Researcher: The starting design is a 63-residue minibinder against an HDOD domain-containing protein from Pseudomonas.

Target sequence: MSLDDPKLSPLTFRAWSGYNNAGIAAVAIGSVLRHTRSLSLAKALLIMPIVMHSEMTKFLASERTRSREVASLLAIRPDFVANFDRRFHSSLAHSVNAIQLLHQLGYLNFDTVLTETTPFVVSKEFGKRAALIAKASSEIAHLLQTSEDDLYLNLRVEL

Starting binder: SRKEKLKKLKRQLKILIKIAKTLIELIEESAEEGDEENYKNFKKYLEKIIKEAEEKVEEIAKL

A model of the two together, with the target as the first chain:
Amino acid sequence: MSLDDPKLSPLTFRAWSGYNNAGIAAVAIGSVLRHTRSLSLAKALLIMPIVMHSEMTKFLASERTRSREVASLLAIRPDFVANFDRRFHSSLAHSVNAIQLLHQLGYLNFDTVLTETTPFVVSKEFGKRAALIAKASSEIAHLLQTSEDDLYLNLRVEL
Amino acid sequence: SRKEKLKKLKRQLKILIKIAKTLIELIEESAEEGDEENYKNFKKYLEKIIKEAEEKVEEIAKL
Repeated sequence: MSLDDPKLSPLTFRAWSGYNNAGIAAVAIGSVLRHTRSLSLAKALLIMPIVMHSEMTKFLASERTRSREVASLLAIRPDFVANFDRRFHSSLAHSVNAIQLLHQLGYLNFDTVLTETTPFVVSKEFGKRAALIAKASSEIAHLLQTSEDDLYLNLRVEL
Repeated sequence: SRKEKLKKLKRQLKILIKIAKTLIELIEESAEEGDEENYKNFKKYLEKIIKEAEEKVEEIAKL
């Protein structure tokens, strides 16, 4: 069965994301899903708080950044998570709306976990912030390989 | 070990509770604003979180 619904295009994304954090969250979640076959909801909800921090995003996008476990990264840069819990709380609506949008547009299914159905591809026409997020997405996916309980502990989400 | 598995399950349950609490706040805000679409979406996600939490409780009960 083919999808006849509009797909998120570079022009539509640029206009939409300039005023809508859910669009930014959709780029981030869709890009990370390209690098992991499936993703739990609890892990997916950590992506937007990560990309909200511009210095963290730039660090993770750097060609000189080594793949690291989350604990090792934060031993070097504890500033990245100083206000992570606040970012988590403020971003949760955007993340849920982004997952719903990606599902409605046919980019993922969400039964028990999020799984990629159609690759969400970010090109340079989406804008500089989207390109930076896409560049960081492989390393974000690597960080998310750590268990949920270690991730929430190390990212300092208050439980 | 059983002890380590219990510790992980307890933390996972706390994570689900954190998400649920935030979703409940969003549901309340959506109801106050009359935002029926967001209200239904946040309730759907809360239901998924509650189902996951029930599964963790069952796993704990079996240890």

How does it sit on the target?

Modeller: The structures and binding changes here all come from computation, and none is measured. The binder lays two helices against the target. On its first helix, Ile15 rests against target Glu148, Tyr152 and Leu159, Lys18 forms a salt bridge with target Asp85, and Thr22 meets target His89 and Leu92. On its second, Phe42 covers target Ala93 and Val96, while Tyr45 lies among target Leu41, Val96, Ile99 and Phe110. This design is the reference until a variant improves on it, and every swap is made in the current reference.

Researcher: Does the p.Ile15Asn variant hold on to the target more tightly?

Modeller: Seemingly not; its predicted grip loosens greatly. Ile15 supplies a hydrophobic surface against target Tyr152 and Leu159, which a small polar amide probably cannot replace. The variant cannot be placed reliably on the target, so its new contacts are unknown.

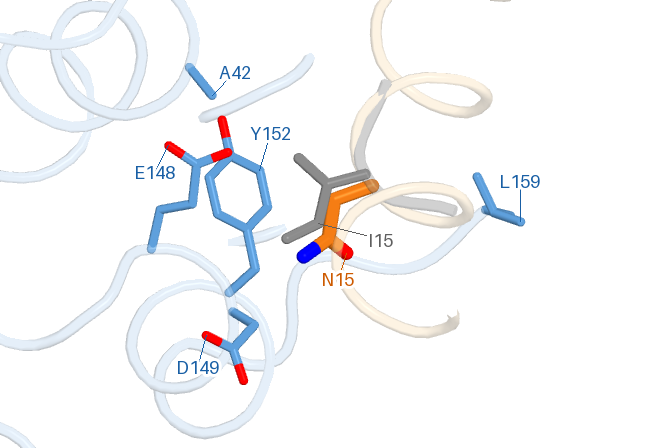
Binder swap p.Ile15Asn, with the old side chain gray, the new one orange, and target Ala42, Glu148, Asp149, Tyr152 and Leu159 blue. Each close-up shows one of several predicted models, with close polar atoms joined by dashes; a bond that most other predictions lack is treated as absent in the text.

Researcher: True or false: p.Glu25Gln, on the first helix, strengthens binding.

Modeller: False; predicted binding gets weaker. Glu25 hydrogen-bonds to target His89, whereas glutamine only grazes it. The charged carboxylate may be the better partner for that histidine, and Glu25 stays.

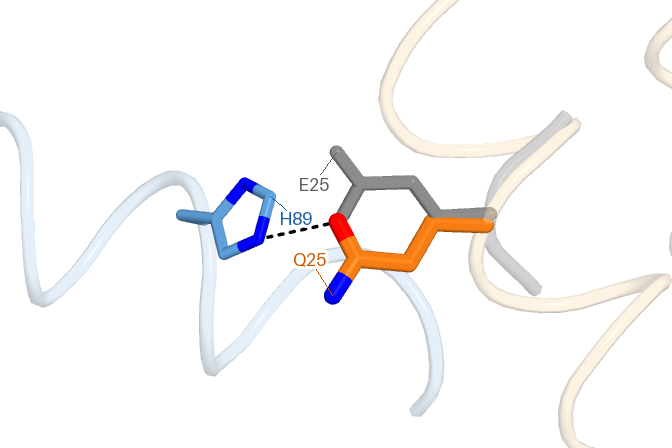
Binder swap p.Glu25Gln beside target His89.

Researcher: Pick the right word for binding with p.Lys44His, on the second helix: stronger or weaker?

Modeller: Stronger, in the prediction, so this becomes the reference. Lys44 hydrogen-bonds to target Gln100. His44 has no lasting target contact, but binder Tyr45 now bonds to Gln100. The benefit may be indirect, with removal of the long, charged lysine letting its neighbour settle.

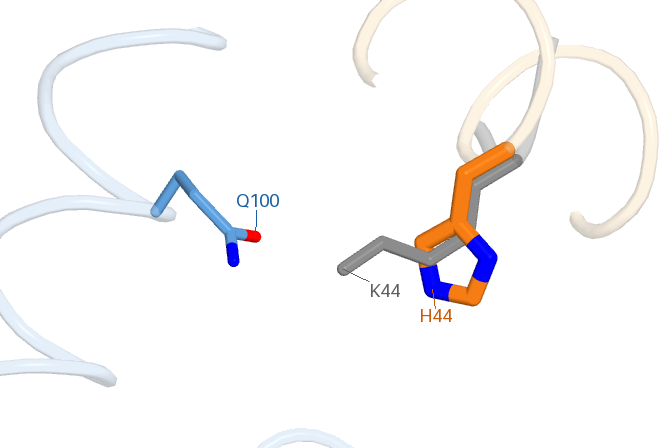
Binder swap p.Lys44His near target Gln100.

Researcher: Does p.Asn41Asp, a turn earlier on that helix, tighten the hold?

Modeller: Seemingly not; the modelled hold is far looser. In the reference, binder Asn41 hydrogen-bonds to target Asn97 and leans on Gln100. Aspartate bonds to Gln100 instead, and the binder shifts. Its Arg11 gains salt bridges to target Glu148 and Asp149, while its Lys18 loses target Asp85 and Phe88. Aspartate's side chain cannot donate a hydrogen bond, which may be why the Asn97 link goes.

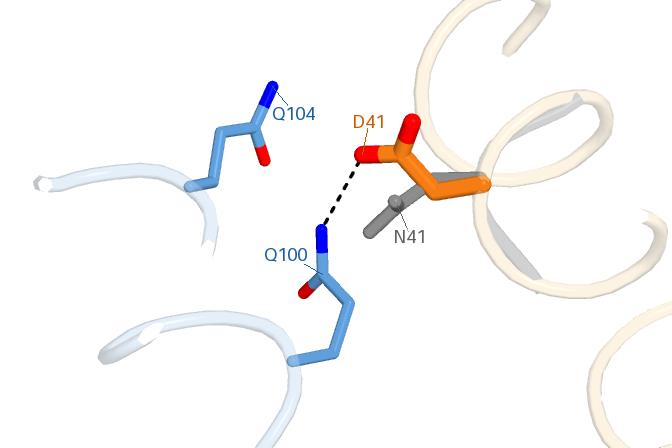
Binder swap p.Asn41Asp near target Gln100 and Gln104, with the old binder laid onto the new pose.

Researcher: True or false: p.Tyr45Phe strengthens binding.

Modeller: True, computed binding improves, and Phe45 joins His44 in the reference. Losing the hydroxyl removes the bond to target Gln100, but the ring keeps target Leu41, Val96, Ile99 and Phe110 and also reaches target Leu45. A wholly nonpolar ring seems to suit this greasy patch. Elsewhere, binder Asn38 bonds to target Asn97 and binder Lys48 to the backbone of target Phe110, although binder Glu25 loses its bond to His89.

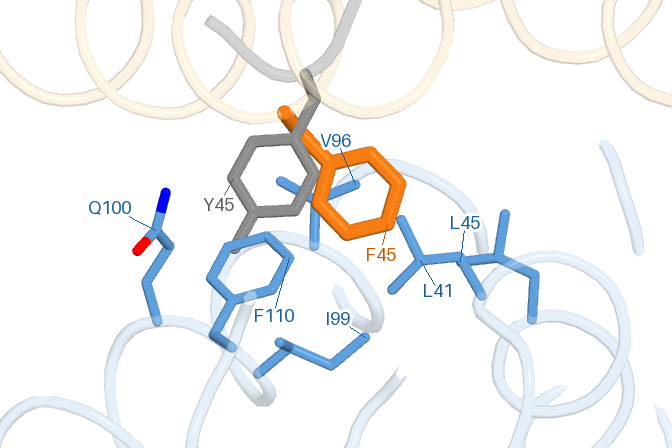
Binder swap p.Tyr45Phe among target Leu41, Leu45, Val96, Ile99, Gln100 and Phe110.

Researcher: Stronger or weaker with p.Lys43Arg?

Modeller: Neither; predicted binding is about equal. Neither side chain steadily engages the target from this second-helix position, and the charge is preserved. Binder Lys8 picks up a contact with target Asp149, to no evident benefit, so Lys43 stays.

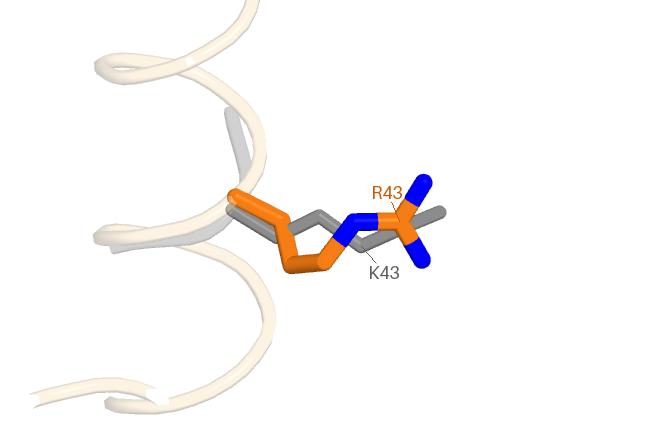
Binder swap p.Lys43Arg, with no target residue close enough to be drawn.

Researcher: Does the variant combining p.Gln12Lys, p.Asn41His and p.Phe45Val hold on more tightly?

Modeller: Seemingly not; its computed grip is much looser. On the first helix, Lys12 turns a faint contact with target Glu148 into a salt bridge. However, His41 loses the bond to target Asn97, and Val45 reaches only Val96 in the target patch that phenylalanine fills. Either loss could outweigh the new bridge, but the swaps' effects cannot be separated.

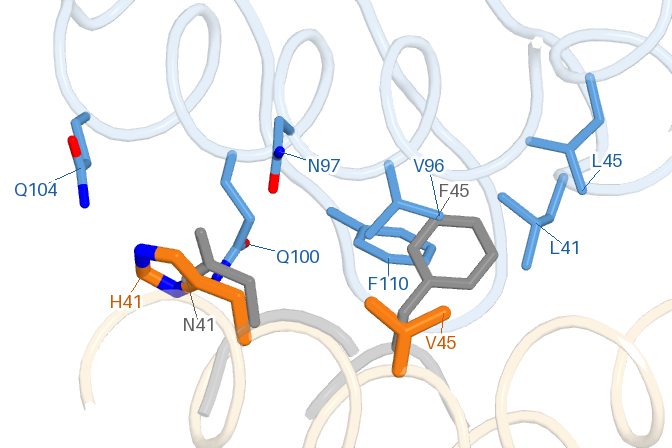
Binder swaps p.Phe45Val and p.Asn41His with target Leu41, Leu45, Val96, Asn97, Gln100 and Phe110.

Researcher: True or false: p.Asn41Tyr strengthens binding.

Modeller: False; modelled binding gets far weaker. Tyrosine keeps touching target Gln100 and bonds to target His103, but gives up Asn97. The binder shifts, and its Lys18 loses target Asp85, Phe88 and the Glu158 backbone. Aspartate, histidine and tyrosine all forfeit the Asn97 bond, suggesting that asparagine's compact amide helps seat this helix.

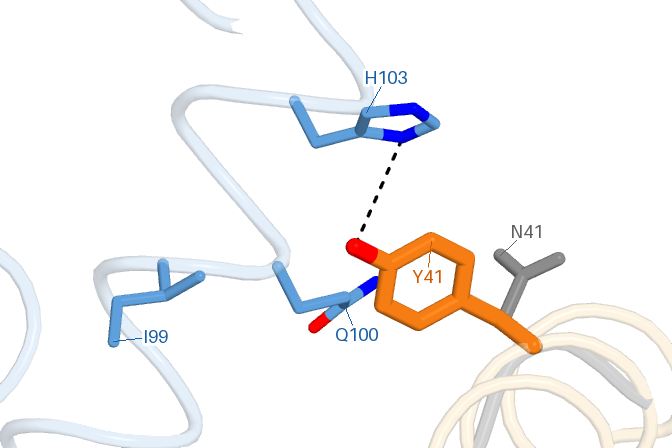
Binder swap p.Asn41Tyr near target Ile99, Gln100 and His103, with the old binder laid onto the new pose.

Researcher: Which word fits p.Lys14Tyr, on the first helix: stronger or weaker?

Modeller: Weaker, by prediction. Lys14 only brushes target Leu159, while tyrosine lies against it and bonds to its backbone. Binder Gln12 also gains contacts with target Glu148 and Asp149. Against that, binder Lys18 loses target Asp85, Phe88 and Glu158. The trade may be unfavorable, though the contacts alone do not settle why.

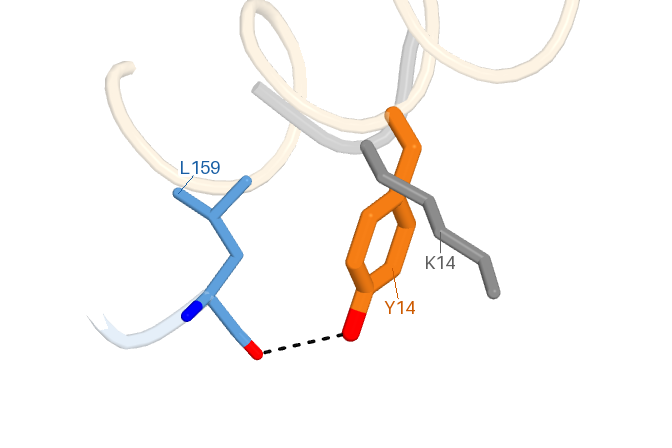
Binder swap p.Lys14Tyr beside target Leu159.

Researcher: Does p.Lys51Arg, on the second helix, give a tighter hold?

Modeller: Seemingly not; the predicted grip stays similar. Lys51 rests on target Thr112, and arginine finds no stable partner. That contact appears to contribute little, and the reference keeps lysine.

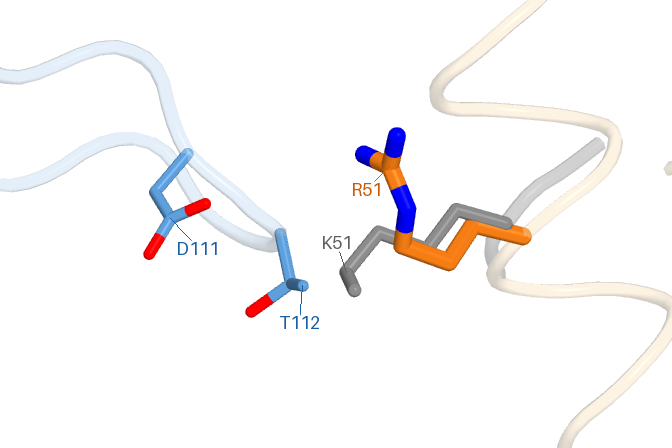
Binder swap p.Lys51Arg near target Asp111 and Thr112.

Researcher: True or false: p.Ile49Glu, on the same helix, strengthens binding.

Modeller: False; binding is expected to weaken. Both side chains touch target Leu41, but glutamate brings a charge to a hydrophobic surface, probably at the cost of shedding water. Binder Phe45 also loses target Leu45, binder Leu26 loses target Leu92, and binder Asn38 loses its bond to target Asn97.

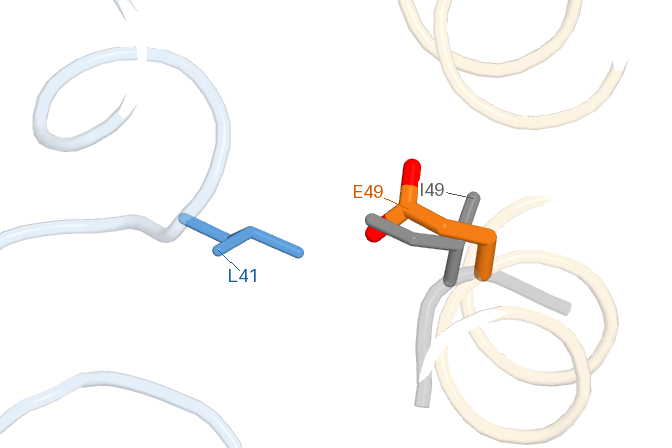
Binder swap p.Ile49Glu beside target Leu41.

Researcher: Is binding stronger or weaker with p.Phe42Leu?

Modeller: Neither; it is computed to be about equal. Leucine covers target Ala93 and Val96 just as phenylalanine does, so a sizeable hydrophobic side chain seems sufficient, aromatic or not. The reference keeps Phe42.

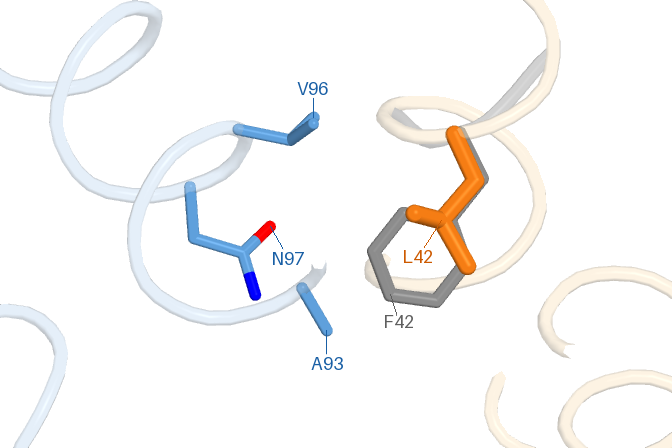
Binder swap p.Phe42Leu near target Ala93, Val96 and Asn97.

Researcher: Do p.Glu37Val, p.Phe45Tyr and p.Glu52Phe together, all on the second helix, tighten the grip?

Modeller: Seemingly not; the modelled grip stays similar. Position 37 has no settled target contact either way. Tyr45 regains the bond to target Gln100 but loses target Leu45. Phe52 removes a negative charge near target Glu148 and lies against target Phe110 and Thr112. Since tyrosine alone fares worse than phenylalanine at 45, a gain at 52 may offset it, but that is not isolated. None of these swaps is kept.

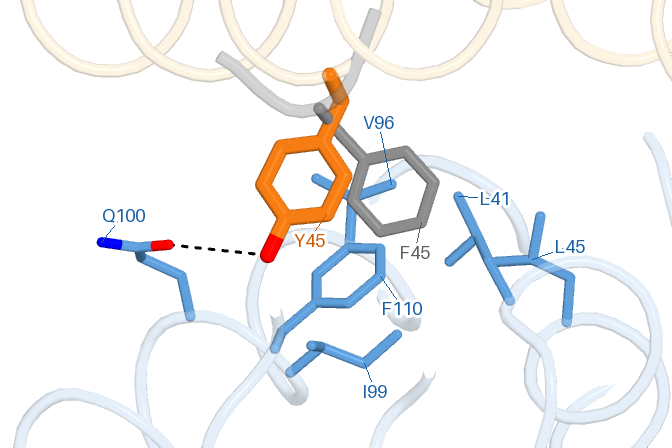
Binder swap p.Phe45Tyr among target Leu41, Leu45, Val96, Ile99, Gln100 and Phe110.

Researcher: True or false: p.His44Asn strengthens binding.

Modeller: False; predicted binding is essentially unchanged. In the current reference, His44 leans on target Phe110, while asparagine only skims it and Gln100. This fits the idea that the earlier gain comes more from removing lysine than from adding a ring. His44 stays.

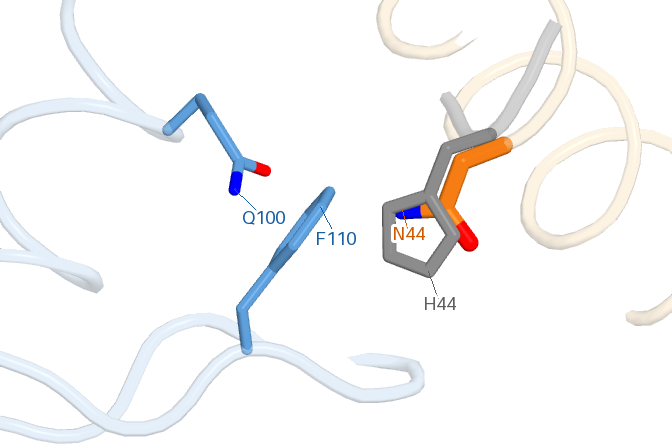
Binder swap p.His44Asn near target Gln100 and Phe110.

Researcher: Pick the word for p.Thr22Val, p.Leu26Lys and p.Asp35Asn combined: stronger or weaker?

Modeller: Stronger, as modelled, and all three enter the reference. On the first helix, Val22 gives up threonine's hydrogen bond to target His89 and its contact with Leu92, sitting against target His89 and Leu159. Lys26 keeps target Leu92, perhaps through its hydrocarbon stem, but loses Ala93. Position 35, in the loop, has no steady partner before or after.

Elsewhere, binder Phe42 reaches target Leu92, binder His44 bonds to target Gln100, and binder Lys51 forms a salt bridge with target Asp111. Binder Lys18 loses target Asp85, Phe88 and Glu158, so those contacts appear dispensable here. The second helix may be better seated, but no single swap can take the credit.

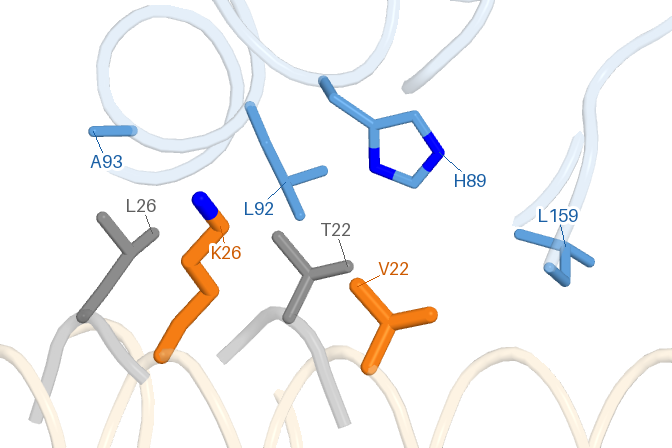
Binder swaps p.Thr22Val and p.Leu26Lys near target His89, Leu92, Ala93 and Leu159.

Researcher: Does the p.Val22Ala variant hold on more tightly?

Modeller: Seemingly not; its predicted grip loosens sharply. Valine fits against target His89 and Leu159, whereas alanine scarcely reaches His89 and Leu92. Binder Ile19 and Leu23 gain target Leu45 and Leu92 respectively, but binder Phe42 loses Leu92 and His44 loses its bond to target Gln100. Alanine probably leaves a gap that valine's branch fills.

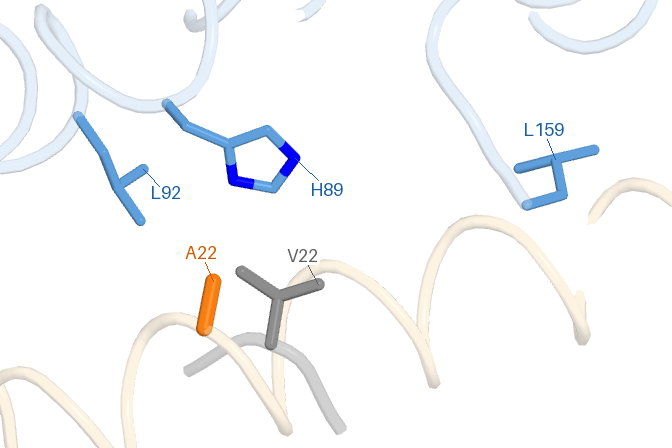
Binder swap p.Val22Ala near target His89, Leu92 and Leu159.

Researcher: True or false: p.Glu52Ala strengthens binding.

Modeller: False; computed binding is essentially unchanged. Alanine touches target Thr112 as glutamate does, suggesting that the carboxylate matters little. Added contacts, including a hydrogen bond from binder Glu55 to Thr112, bring no clear gain, so Glu52 stays.

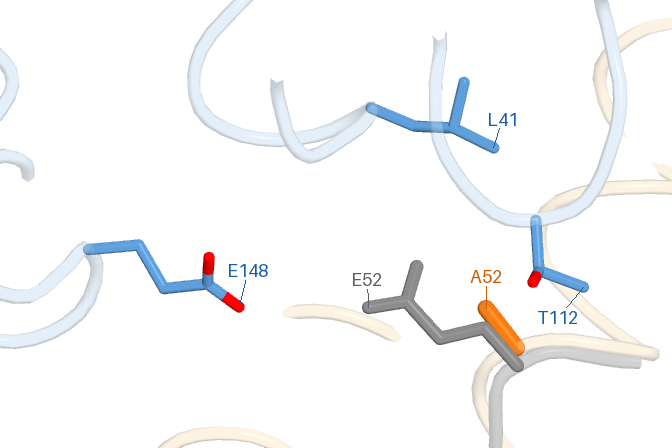
Binder swap p.Glu52Ala near target Leu41, Thr112 and Glu148.

Researcher: Which design comes out best overall?

Modeller: The one carrying p.Thr22Val, p.Leu26Lys, p.Asp35Asn, p.Lys44His and p.Tyr45Phe. It is predicted to bind far better than the start, and its interface is modelled with confidence.

Final binder: SRKEKLKKLKRQLKILIKIAKVLIEKIEESAEEGNEENYKNFKHFLEKIIKEAEEKVEEIAKL

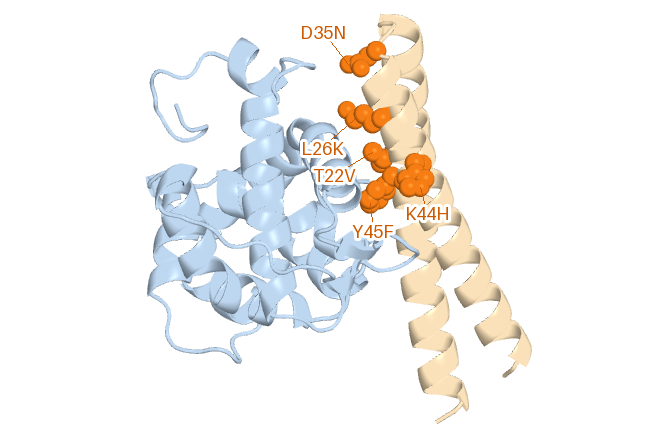
The whole final complex, with the target pale blue, the binder pale orange, and side chains that differ from the start as orange spheres.

Researcher: What does this target want from a binder?

Modeller: The predictions favor a well-filled hydrophobic centre. On the binder's second helix, that means phenylalanine at 45 against target Leu41, Leu45, Val96, Ile99 and Phe110, flanked by isoleucine at 49 and phenylalanine or leucine at 42. On the first, they favor isoleucine at 15 against target Tyr152, and valine's bulk at 22 against target His89 and Leu159. Beside this centre, they favor asparagine at 41 bonding to target Asn97, and histidine or asparagine over lysine at 44.

They disfavor polar or charged replacements at binder positions 15 and 49, shrinking 22 and probably 45, and trading Asn41 for an acid or a bulky ring. Glutamate beats glutamine at 25 in the starting design, while positions 43, 51 and 52 tolerate the swaps tried. An extra salt bridge or hydrogen bond at the rim is not expected to make up for disturbing the centre.